Q: The target is a peptidase from Caudoviricetes: MRKLEIESLEELEAIFREKTVDMTDNIREGIEEAMKNKKKTAILFEIFMDGMDTSFEISLASKEWITALENCLKHYGEWEMSDEAIDTYLLIKELKSKKL

The starting binder is a nanobody, numbered sequentially along its chain: QVQLQESGGGLVQAGGSLRLSCAASGSIDSNDAMGWYRQAPGKQRELVAHSIAGGLLLYADSVKGRFTISRDNAKNTVYLQMNSLKPEDTAVYYCNAIISGRGGDLEDYWGQGTQVTVSS

Structure prediction before any mutation:
């Protein structure tokens, strides 16, 4: 689980709207870890926000994992990151095969 | 441009449940983030739970496991299911939306707020 320090929710939203390699890696790795541990939710980030007394947790429910990984796969393909694309494809294949 | 209308607040005993709703109208789409803040008397407004880009959900540690945010995209409505309520949850709850403006800048919109009072 990655830790992020931010000033506001708007900053956080902007970070996730910008598709970067680091964020794409974190999402893929977080889902992979949740799959290995047989969880129904991938816990991706702990957030520390300026002026807040509490921390926050960012998560992704298992119903969203295939869609999220398909987005990761698209981005890795556009960036020509073949190893990460193959890893992502294998995760998608594993998720789709669990219903058999 | 965007109007937010909260409903569902009220008075409830500790341990009880409430469900808040926020209907959005105007220039909003299913990818725009929606969520909830709260403000207790004498305190700063604090983030409770929010959707963010990519299907991600954010929860304050003080409410995770008790509160669940969900969204009905067909109705542009966000919900906050609040279970196991505590007196410390007493606050005005505000709906928030974060909308992309022209030029890619993000803009905040706020509802008028709905009172939640949890008695011991």
């Amino acid at each position: 689980m990655r830790k992020l320090e931010i000033e506001s929710l708007e900053e956080l939203e902007a970070i996730f709207r910008e598709k970067t390699v680091d964020m794409t890696d974190n999402i893929r790795e977080g889902i992979e870890e949740a799959m290995k541990n047989k969880k129904k939710t991938a816990i991706l980030f702990e957030i520390f926000m300026d002026g807040m007394d509490t921390s926050f947790e960012i998560s992704l429910a298992s119903k969203e994992w295939i869609t999220a990984l398909e987005n990761c796969l698209k981005h890795y393909g556009e960036w020509e990151m073949s190893d990460e694309a193959i890893d992502t494809y294998l995760l998608i294949k594993e998720l789709k095969s669990k219903k058999l | 441009q965007v109007q937010l209308q909260e409903s569902g607040g009220g008075l409830v005993q500790a341990g009880g449940s409430l469900r808040l709703s926020c209907a959005a109208s105007g220039s909003i789409d299913s990818n725009d983030a929606m969520g909830w803040y709260r403000q207790a008397p004498g305190k700063q407004r604090e983030l409770v739970a929010h959707s963010i880009a990519g299907g991600l959900l954010l929860y304050a540690d003080s409410v995770k496991g008790r509160f669940t945010i969900s969204r009905d995209n067909a109705k542009n409505t966000v919900y906050l299911q609040m279970n196991s309520l505590k007196p410390e949850d007493t606050a005005v709850y505000y709906c928030n939306a974060i909308i992309s403006g022209r030029g890619g800048d993000l803009e905040d919109y706020w509802g008028q707020g709905t009172q939640v009072t949890v008695s011991s």

A: Every structure and binding outcome here comes from computation rather than measurement.

Q: Would the binder edits L56->I and D108->E together be expected to raise or lower binding?

A: Lower it sharply, most likely. In CDR2, L56 rests against target F16, I58 and L60, while isoleucine reaches only F16. In CDR3, E108 stops packing against target E10 but keeps a negative charge near it. Lost packing may explain the drop, though neither edit is isolated.

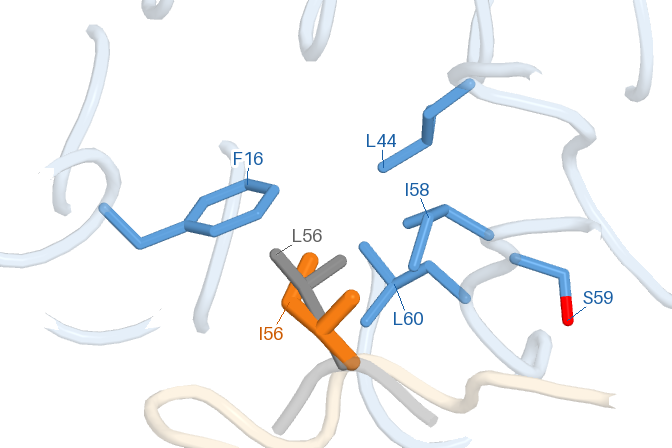
L56->I near target F16, I58 and L60, with the old side chain gray, the new one orange and target residues blue. Throughout, dashed lines are the polar contacts of just the one model drawn; the description keeps to bonds found in a majority of the models.

Q: Is binding lost with S100->G?

A: No, it is predicted to be preserved. This CDR3 serine hydrogen-bonds to target R17, which glycine hardly reaches, so that bond seems dispensable. The starting sequence remains the working design.

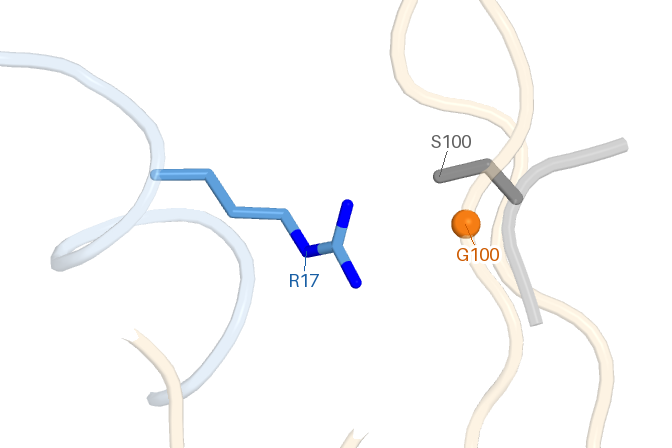
S100->G beside target R17.

Q: Is the L56->M variant a stronger binder than the working design?

A: Yes, it is predicted to be stronger, and the edit is kept. Methionine retains target F16, I58 and L60 and adds L44. Its longer, flexible side chain probably reaches further into this hydrophobic patch.

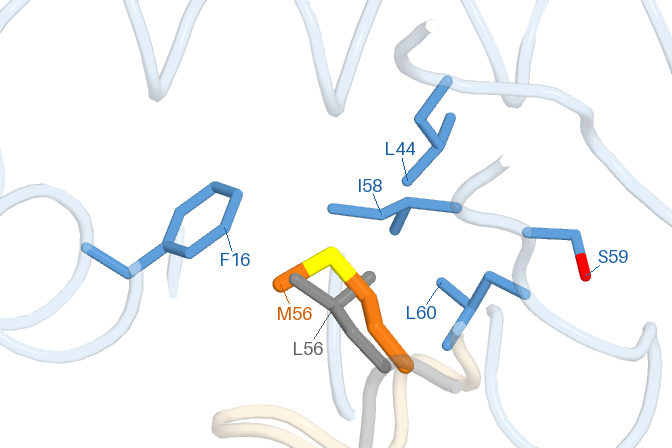
L56->M among target F16, L44, I58 and L60.

Q: Does L57->I make the nanobody bind better?

A: No, predicted binding is far worse. Either residue at this CDR2 position makes a backbone-to-backbone hydrogen bond with target S59. Elsewhere, binder L47 loses target M49 and binder M56 loses target L60. Branching next to the backbone might shift the strand, but the contacts give no clear explanation.

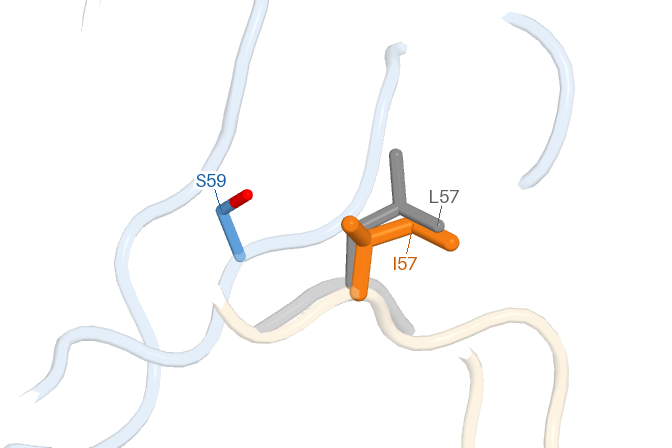
L57->I beside target S59.

Q: How is binding affected by L58->I with I98->V?

A: Very negatively, in the prediction. Isoleucine at CDR2 position 58 keeps target F56 and I58 and adds I47, while the smaller valine in CDR3 trades target L9 for E10 and E13. Packing on target M49 and L60 also disappears. Reduced hydrophobic contact could be the cause, and either edit could be responsible.

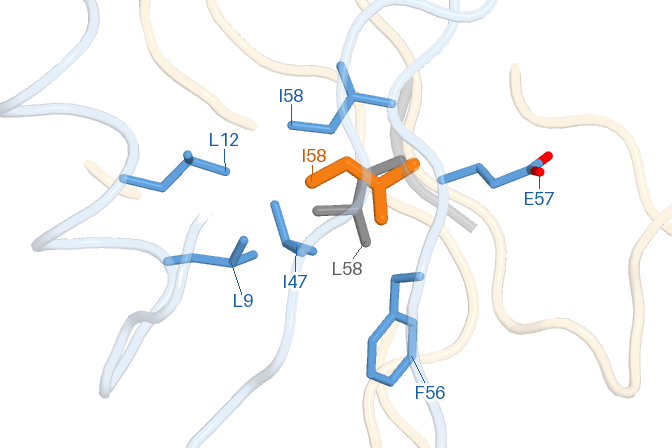
Binder L58->I near target I47, F56 and I58.

Q: How does G55->K with L106->K compare with the working design?

A: It is predicted to underperform by a wide margin. Lysine 55 packs against target E64, which glycine only grazes. In CDR3, however, L106 lies against target E10, E13 and R17, and lysine gives up that packing and puts a positive charge near R17. Repulsion plausibly contributes, though the two edits cannot be separated.

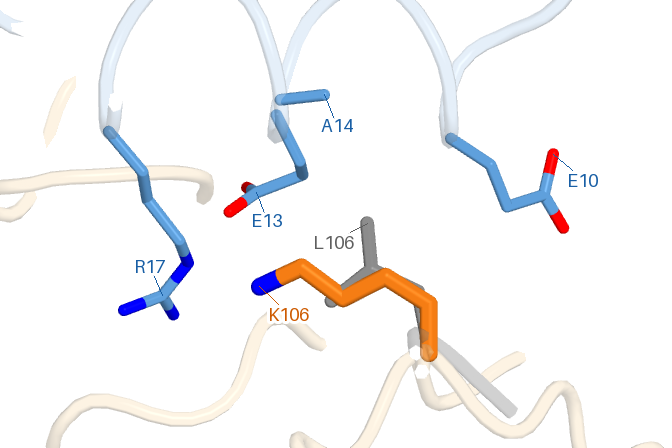
L106->K near target E10, E13, A14 and R17.

Q: Would G55->F with L57->I be expected to raise or lower binding?

A: Lower it greatly, most likely. Phenylalanine makes contact with target L60, which glycine scarcely reaches, but binder M56 loses that same partner. Binder I57 keeps the backbone pairing with target S59. L57->I already does badly alone, and phenylalanine does not rescue it.

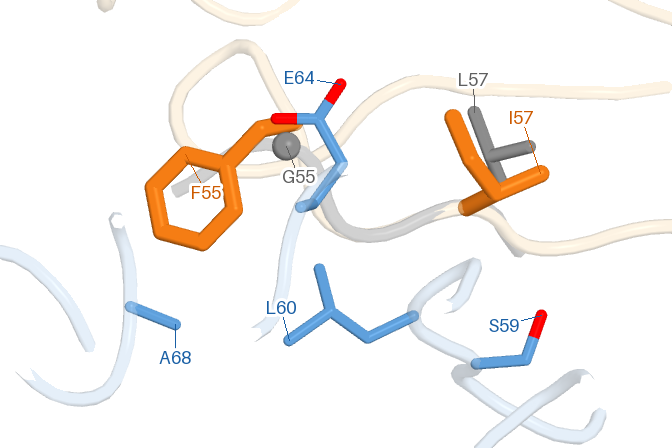
G55->F and L57->I near target S59, L60 and E64.

Q: Is binding lost with L57->Y and I98->W?

A: Yes, predicted binding declines steeply. Tyrosine loses the backbone hydrogen bond to target S59 and only brushes that strand. Tryptophan keeps target L9 and adds E10. Broken strand pairing is a reasonable suspect, although the bulk of tryptophan may matter too.

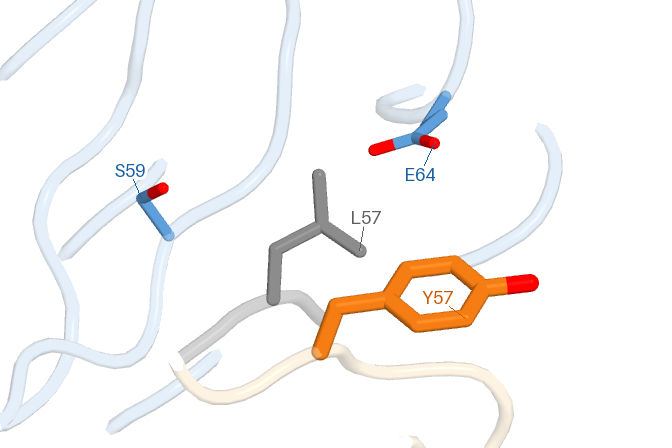
L57->Y near target S59 and E64.

Q: Is the L58->S variant a stronger binder than the working design?

A: No, it is predicted to be far weaker. Leucine sits against target F56 and I58, whereas the serine variant has no reliably modelled placement, so its contacts are unknown. A small polar side chain presumably cannot cover that hydrophobic surface.

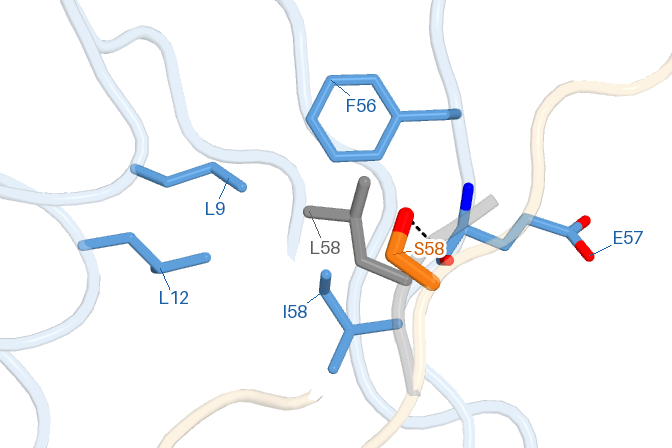
Binder L58->S with target L9, L12, F56 and I58.

Q: Do L58->M and D108->N make it bind better?

A: No, predicted binding stays about the same, and neither is kept. Methionine holds target F56 and I58 and adds L12 and I47. Asparagine replaces the like-charge pairing with target E10 by a hydrogen bond. Both look helpful, but lost packing on target M49 and S55 may offset them.

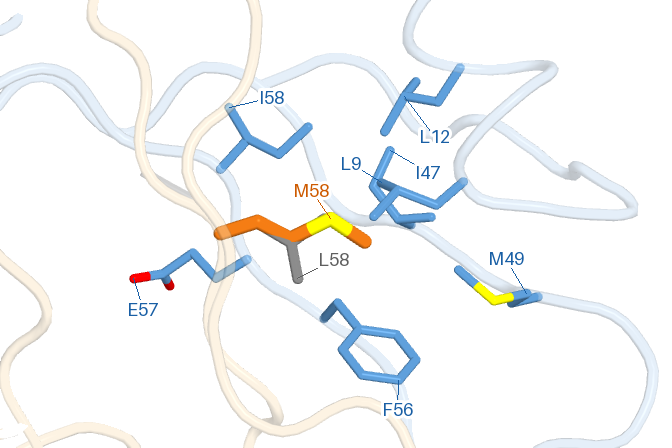
Binder L58->M among target L12, I47, F56 and I58.

Q: How is binding affected by I98->P?

A: Negatively, according to the prediction. Isoleucine touches target L9, while proline makes no lasting contact, and other binder residues lose packing on target E13, M49 and L60. Proline restricts the backbone and lacks an amide hydrogen, so it may also distort the base of CDR3.

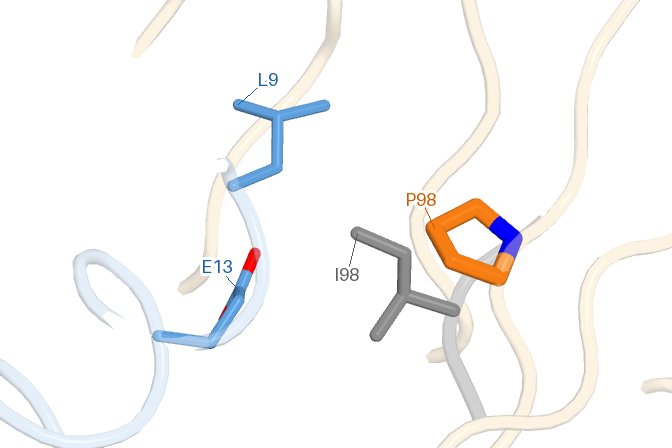
I98->P near target L9 and E13.

Q: How does I52->L compare with the working design?

A: It probably matches it in predicted binding, and is not kept. This CDR2 side chain stays against target E13 and I58 while exchanging F16 for L9, apparently an even trade of hydrophobic partners.

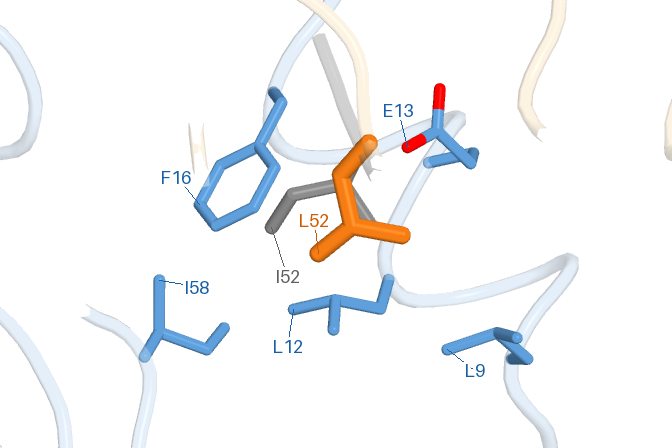
I52->L among target L9, E13, F16 and I58.

Q: Would Y59->H be expected to raise or lower binding?

A: Raise it, most likely, and it joins L56->M in the working design. Both residues pair with the backbone of target E57, so the gain may be indirect. Binder N31 and S62 gain hydrogen bonds involving backbone atoms with target R17 and T54, respectively, and binder D61 now meets target F56. Binder M56 loses target L60 here too, so that loss alone is a poor explanation for the earlier declines.

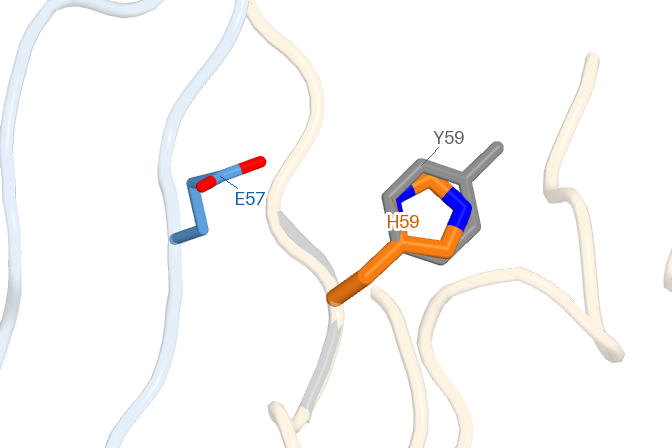
Y59->H beside target E57.

Q: Is binding lost with M56->F?

A: No, predicted binding holds about level. The ring keeps methionine's partners, target F16, L44 and I58, and adds I27 and L60. The patch seems to accept a larger hydrophobic group without rewarding it, so methionine stays.

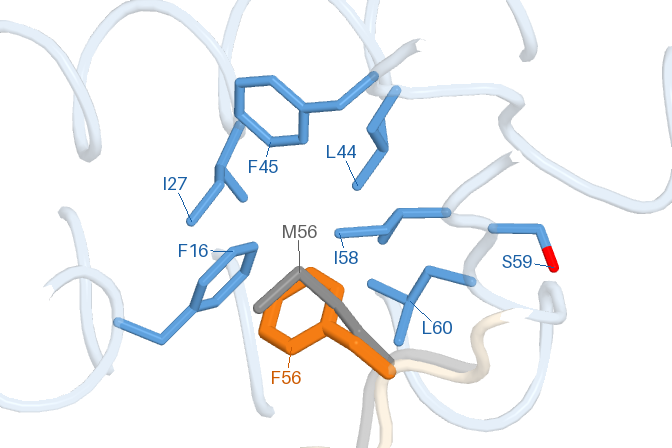
Binder M56->F among target F16, I27, L44, I58 and L60.

Q: Is the variant with L58->M as its only new edit a stronger binder?

A: No, it is predicted to be equivalent, and leucine stays. Methionine again adds target L12 and I47 to F56 and I58, while binder L47 again loses target M49. Touching more residues need not improve an interface.

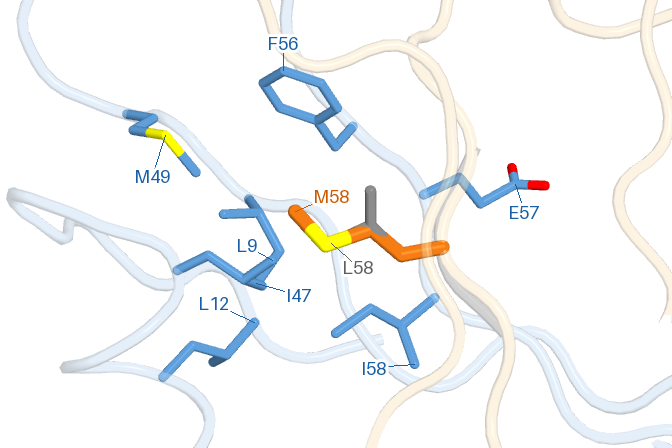
Binder L58->M near target L12, I47, M49, F56 and I58.

Q: Do A53->M and D108->G make it bind better?

A: Yes, predicted binding goes up, and both are kept. In CDR2, methionine preserves alanine's backbone hydrogen bond to target E13 and adds packing against F16 and R17. Glycine nearly withdraws from target E10, removing a negative charge beside it. Added packing, relieved repulsion or both could account for the gain.

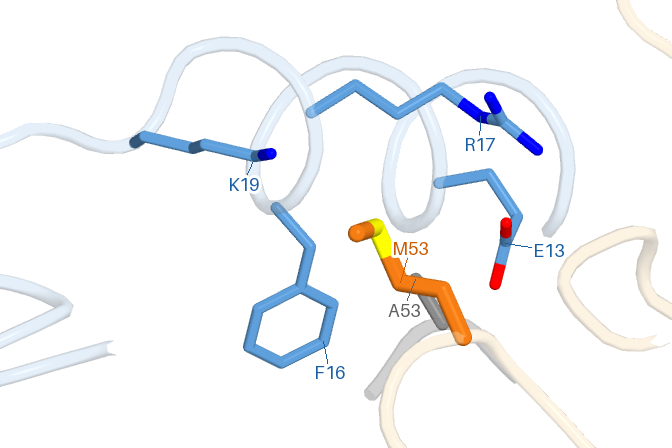
A53->M near target E13, F16 and R17.

Q: Which design is best overall?

A: The one carrying A53->M, L56->M, Y59->H and D108->G. It is predicted to bind far better than the start, with a confidently modelled interface.

Its sequence is: QVQLQESGGGLVQAGGSLRLSCAASGSIDSNDAMGWYRQAPGKQRELVAHSIMGGMLLHADSVKGRFTISRDNAKNTVYLQMNSLKPEDTAVYYCNAIISGRGGDLEGYWGQGTQVTVSS

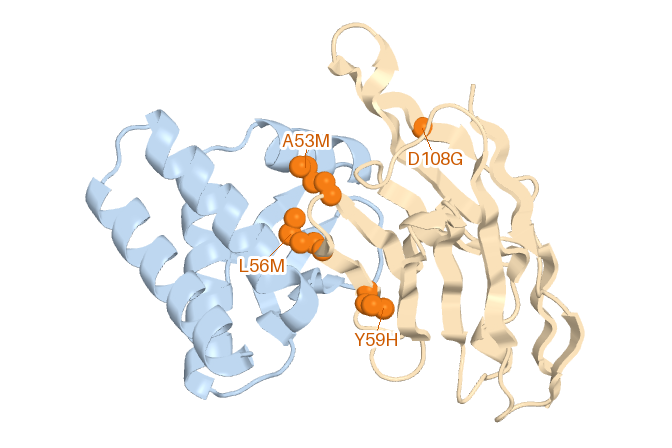
The final complex, with the target pale blue, the binder pale orange and side chains that differ from the start as orange spheres.

Q: What does this target want from a binder?

A: The predictions favor an interface centered on CDR2 and the adjoining framework, with the backbones of binder positions 57, 59 and 61 paired to target S59, E57 and S55. Leucine does best of those tried at 57, and histidine beats tyrosine at 59.

Beside that strand, they favor hydrophobic side chains: methionine or phenylalanine at 56 against target F16, L44 and I58, leucine or methionine at 58 against target F56 and I58, and isoleucine or leucine at 52. Along the target helix from L9 to R17, binder I98 and L106 supply packing, and binder D32 forms a salt bridge with target R17. Methionine at 53 and glycine at 108 are favored as a pair.

They disfavor isoleucine at 57, serine at 58 and proline at 98. Isoleucine at 56 or 58 and lysine at 106, near target R17, also look risky, though that evidence comes only from paired edits.